User: The target is the 16S rRNA (guanine(966)-N(2))-methyltransferase RsmD from Candidatus Saccharibacteria.

Target sequence: MRVKLIAGKFGGRFIQAPPGSTTHPMGERVRSAMFDSLGEMVRGARVLDAFAGSGAIGLEALSRGAESVVFVERDRVAQRVIAENIANLGVDEQSIVIKTTVSNWLESMSVTEEFDIIFADPPYHNPQFSTVARLMGLLKPGGHMVLSHSGIGEVPIQNGIVVVDNRSYGGAHLTYFRKEISD

Starting minibinder: GPVEKLARIVRRFSPSDVAILLLQHADEGQAREHLAAAQEAAARTGDPRLRRKLEEIIGFIRKRLQ

Backbone model:
Amino acid sequence: MRVKLIAGKFGGRFIQAPPGSTTHPMGERVRSAMFDSLGEMVRGARVLDAFAGSGAIGLEALSRGAESVVFVERDRVAQRVIAENIANLGVDEQSIVIKTTVSNWLESMSVTEEFDIIFADPPYHNPQFSTVARLMGLLKPGGHMVLSHSGIGEVPIQNGIVVVDNRSYGGAHLTYFRKEISD
Amino acid sequence: GPVEKLARIVRRFSPSDVAILLLQHADEGQAREHLAAAQEAAARTGDPRLRRKLEEIIGFIRKRLQ
């Protein structure tokens, strides 16, 4: 299966997606709308692609001028696909692939407030919202998270984190969060 | 070379994420190679911010090797 990068330096390029996935990649139109909403904040951003899959979201961010992306992906097949896509696009030095679960990665971290933008696109049948809430702690002040979900259930709520937008695209919902700037 | 490549990566990422990258599939010999490269990069750089990040990475690697 191939996924198209939409805009920026790699616009029009195709990347590979893992075979046999029961979750579909975020559709091209939804991904385009998401990045249009984020606009200029992607330029120079330090980005987390927390449930990376093919890496399409994080690679789109690099295409649109992000400084760096950390990809987190537990699945060995998906890890290989992400690595191949990174190599084919020549973005090795802007990319780290963390080869474990988000929860395990969070336990091994010594740094908070690392990212300007966090993308969380967990499988809709196992949305891991408690883990998503923990990821919010990694946002810099003024940083944004975009959560993709089914619209079923309560999205995470945290002090200092506000919902700034919520969009629906058929069965896919994007909730945008911003971390408030202290004092 | 590998020292210069490491320095470029360290500029873009947190020390803990670089340490995870270097160590997540490393055996003891590979971890010692990474330690040597980080030490050489720290010794060569004139950039104190980069040196501080590299010293932090060195600390993570040494802790793993204990």

Model: All structures and binding effects discussed here are computed predictions, not measurements.

User: The first round is S14A. The binder's Ser14 sits in a loop and hydrogen bonds to the target's Glu114. What does alanine do?

Model: It is predicted to improve binding, and this variant becomes the current lead. Ala14 only grazes Glu114, but binder Lys5 gains a salt bridge to target Asp92, and binder Ile9 replaces Arg8 in lying against target Glu93. Removing the hydroxyl may let the first helix settle more favorably.

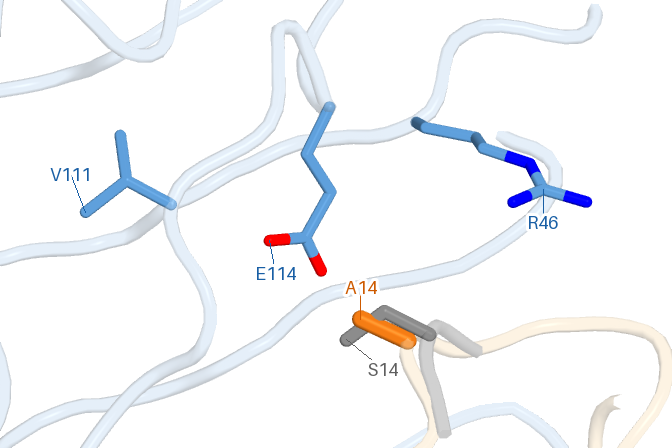
S14A beside target Val111 and Glu114, with the old side chain gray, the new one orange and target residues blue. Throughout, dashed lines are the polar contacts of just the one model drawn; the description keeps to bonds found in a majority of the models.

User: Next is L21R, in the binder's second helix, where leucine rests against target Ile96. How does it fare?

Model: Predicted affinity increases, so the change is kept. Arg21 still meets Ile96, and adds a salt bridge to target Asp92 and hydrogen bonds to the backbone of Asp92 and Ser95. A polar side chain probably suits this partly polar patch better than leucine does.

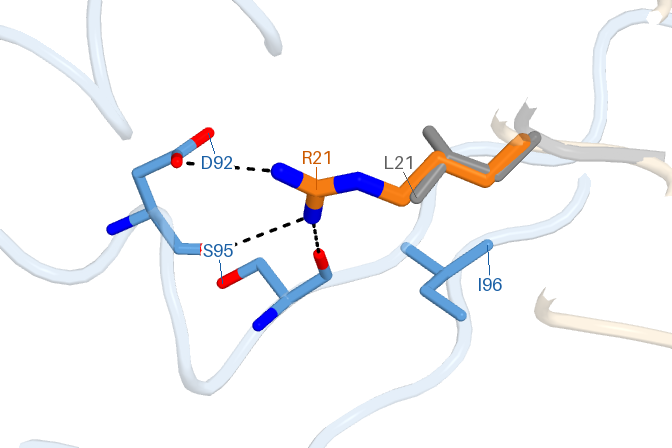
L21R with target Asp92, Ser95 and Ile96.

User: What about F13H/S16P? The binder's loop residue Phe13 nestles among target Ser68, Val70, Gln94, Ser95 and Ile96, while Ser16, in its second helix, touches target Met109.

Model: The pair is predicted to bind far worse and is dropped. The binder cannot be placed reliably, so there are no new contacts to interpret. Histidine may fit poorly where phenylalanine sits, and proline may disturb the helix, but this round cannot separate their effects.

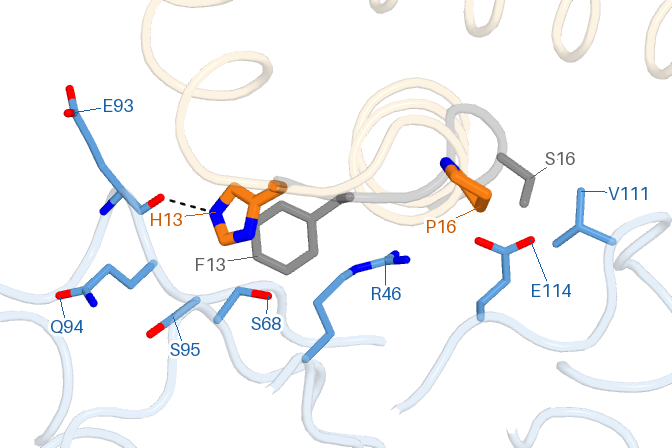
F13H/S16P, with target residues including Ser68, Gln94, Ser95 and Val111.

User: R21N replaces the binder arginine that reaches target Asp92, Ser95 and Ile96. What follows?

Model: Predicted affinity is about the same, and the current lead keeps arginine. Asn21 retains only the Ile96 contact. The salt bridge therefore looks dispensable, and polarity may be the advantage both residues have over leucine.

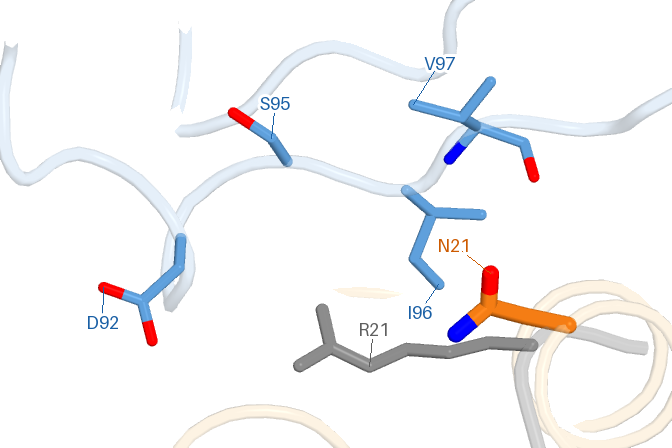
R21N with target Asp92, Ser95, Ile96 and Val97.

User: And H25D/A37T? The binder's His25, in a loop, leans on target Lys99. Ala37, in its third helix, has no lasting contact with the target.

Model: This variant is predicted to bind better, and both changes join the current lead. Asp25 stays against Lys99 and forms a salt bridge with it, while Thr37 finds no steady partner on the target. Charge pairing is the likelier explanation, though neither change is tested alone.

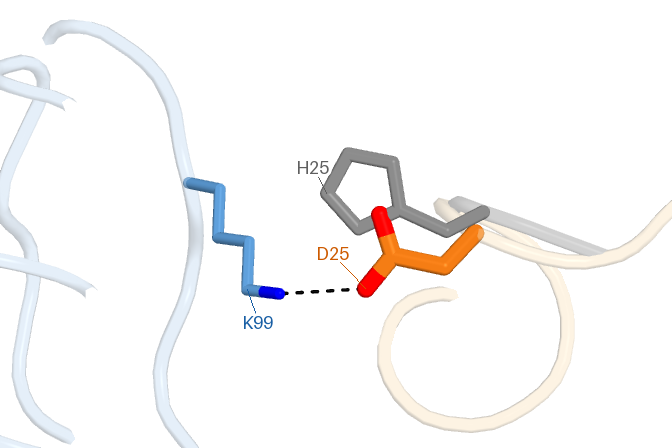
H25D with target Lys99.

User: In the current lead, binder Ser16 just brushes target Met109 and Ser110. What does S16I do?

Model: Predicted binding is essentially unchanged, so serine stays. Ile16 makes only glancing contact with target Ser108 and Met109, probably burying too little surface for its hydrophobic bulk to matter.

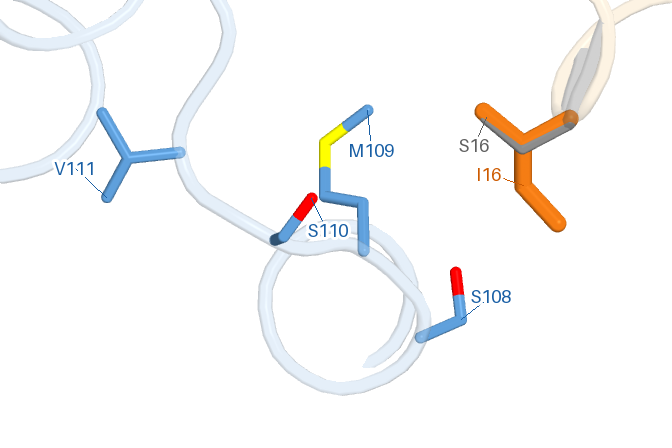
S16I with target Ser108, Met109, Ser110 and Val111.

User: Gln24, in the binder's second helix, hydrogen bonds to the backbone of target Val97 and Lys99 and lies against Lys99. How does Q24L compare?

Model: Predicted affinity decreases sharply, and glutamine is retained. Leu24 still touches Lys99, but its side chain cannot hydrogen bond, and binder Asp25 loses its close packing with that lysine. The glutamine amide likely fastens this end of the helix to the target's backbone.

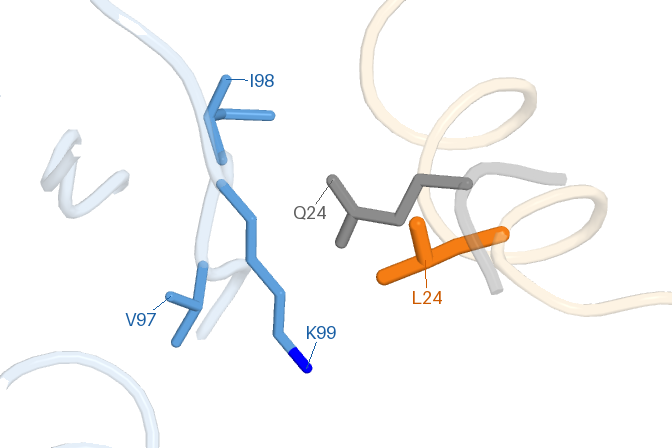
Q24L with target Val97, Ile98 and Lys99.

User: In the same helix, Asp17 contacts target Trp105 and hydrogen bonds to it. What happens with D17Q?

Model: Predicted affinity holds roughly level, and aspartate remains. Gln17 gives up Trp105 and meets target Val70 instead. Either the new contact offsets the loss, or the original hydrogen bond contributes little.

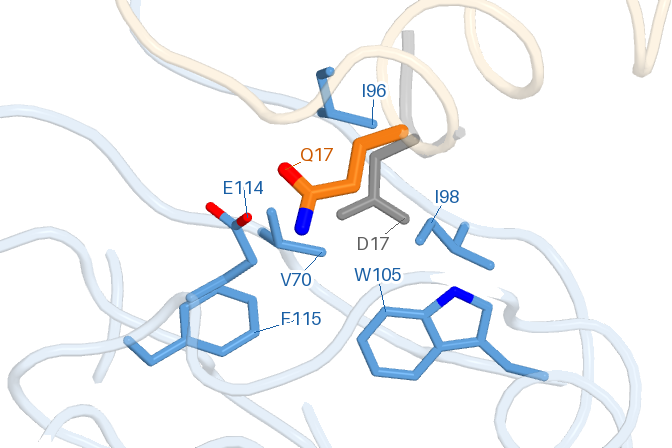
D17Q among target residues including Val70, Trp105 and Glu114.

User: What if that aspartate beside target Trp105 becomes asparagine, D17N?

Model: The variant is predicted to bind about as well as the current lead, which stands. Asn17 preserves the Trp105 interactions and adds a hydrogen bond to target Glu114. A negative charge seems unnecessary here, and the extra bond brings no evident benefit.

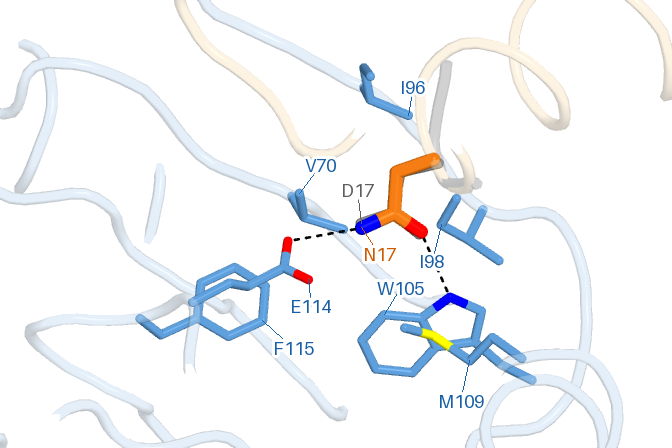
D17N among target residues including Trp105, Met109 and Glu114.

User: Now F13H/A14S, both in the binder's loop. Phe13 covers the target patch around Val70 and Ile96, and Ala14 now sits against target Val111 and Glu114. What is the result?

Model: The pair is predicted to impair binding and is set aside. His13 hydrogen bonds to the backbone of target Glu93 and keeps Ser95 and Ile96, but loses Ser68, Val70 and Gln94. Ser14 regains its bond to Glu114. Binder Arg8 settles against Glu93, while binder Arg12 loses its packing with Ser68. The new hydrogen bonds apparently fail to repay the lost packing, though either change could contribute.

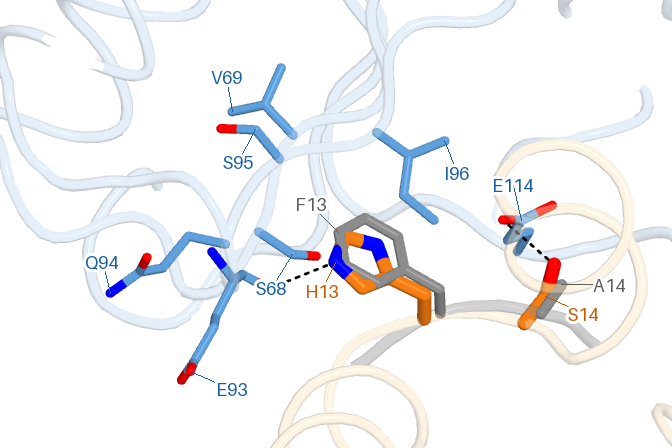
F13H/A14S, with target residues including Ser68, Glu93, Ile96 and Glu114.

User: How about F13S alone, putting serine where the binder's ring meets that same patch?

Model: Predicted affinity decreases, so Phe13 stays. Ser13 only skims target Arg46 and Ile96. It is probably too small and polar to cover the surface that the ring occupies.

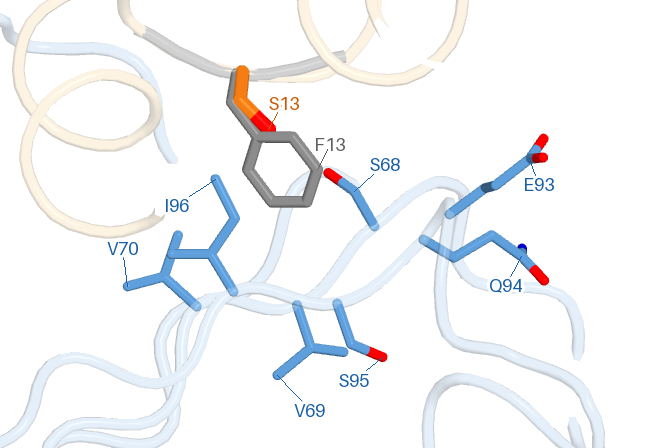
F13S, with target residues including Ser68, Val70, Gln94 and Ile96.

User: F13M/I20Y changes that phenylalanine along with Ile20, which sits in the binder's second helix against target Ile98. What do they do together?

Model: They are predicted to impair binding severely, and neither is kept. Met13 holds most of the ring's contacts but misses target Val70. Tyr20 touches Ile98 and also target Trp105, while binder Asp17 loses its hold on Trp105 and binder Arg12 its packing with target Ser68. The bulky tyrosine may crowd Asp17, but this round alone cannot divide the cost between the changes.

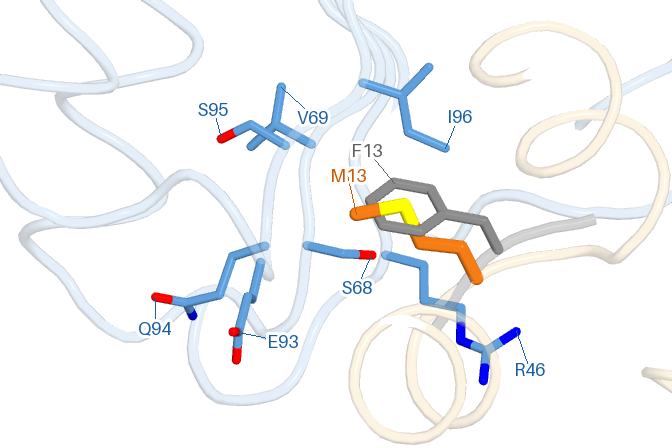
F13M, with target residues including Ser68, Gln94, Ser95 and Ile96.

User: F13P puts proline in place of the binder ring lying over target Val70 and Ile96. How does it fare?

Model: Predicted affinity decreases steeply, and the current lead stands. No dependable bound arrangement emerges, so contacts cannot explain the result. Proline removes the aromatic ring and may also distort the loop.

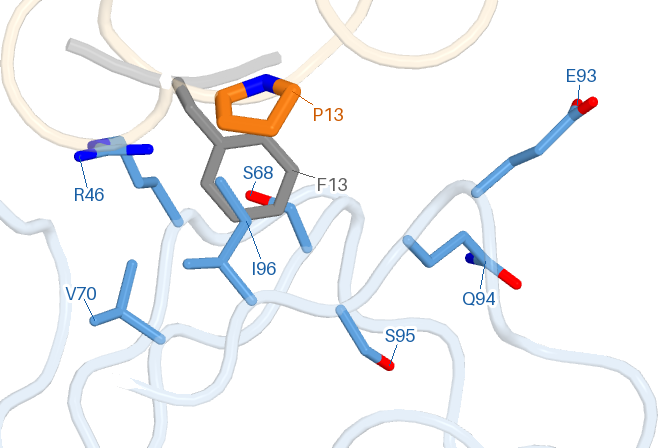
F13P, with target residues including Ser68, Val70, Gln94 and Ile96.

User: Ile9, in the binder's first helix, lies against target Glu93. What is the effect of I9N?

Model: The variant is predicted to bind worse, so isoleucine remains. Asn9 hardly reaches Glu93. Binder Lys5 loses both its salt bridge to target Asp92 and its contact with Glu93, and binder Arg12 no longer rests against target Ser68. These wider losses suggest that isoleucine helps position the whole helix.

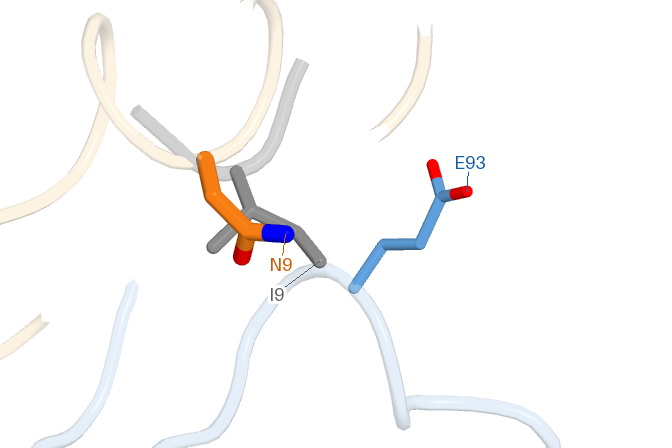
I9N with target Glu93.

User: What about F13M by itself, replacing the binder ring that touches target Ser68, Val70, Gln94, Ser95 and Ile96?

Model: The change is predicted to impair binding and is not kept. Met13 again misses target Val70, and packing is lost between binder Arg12 and target Ser68 and between binder Asp17 and target Trp105. Hydrophobicity without the ring's shape seems insufficient. The predicted drop is smaller than with F13M/I20Y, suggesting that Tyr20 adds harm in that pair.

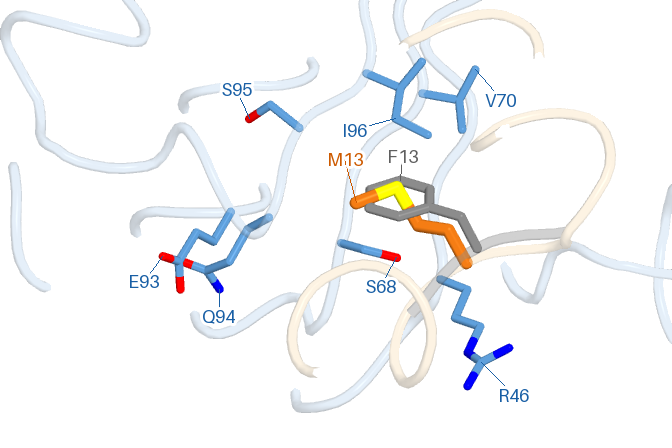
F13M, with target residues including Ser68, Val70, Ser95 and Ile96.

User: Which design is best overall, and what does this target want?

Model: The best carries S14A/L21R/H25D/A37T and is predicted to bind far better than the start.

Its sequence: GPVEKLARIVRRFAPSDVAIRLLQDADEGQAREHLATAQEAAARTGDPRLRRKLEEIIGFIRKRLQ

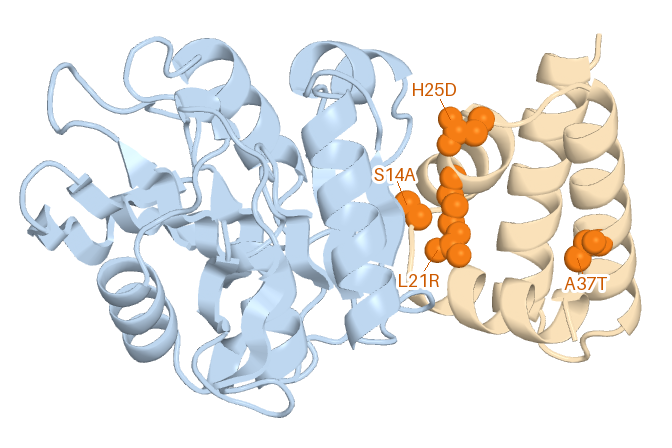
The whole final complex, with the target pale blue, the binder pale orange and side chains that differ from the start as orange spheres.

The predictions favor a binder anchored by Phe13, whose ring covers target Val70 and Ile96, and Gln24, whose amide bonds to the target backbone at Val97 and Lys99. Hydrophobic Ile9 appears to steady the first helix, where binder Lys5, Arg8 and Arg12 pair with target Asp92, Glu93 and Glu67.

They also favor alanine over serine at binder position 14, a polar residue at 21, and probably an acid at 25 facing target Lys99. Positions 16 and 17 tolerate isoleucine and amides, respectively. The predictions argue against replacing Phe13, putting leucine at 24 or asparagine at 9 and, less certainly, enlarging Ile20 to tyrosine.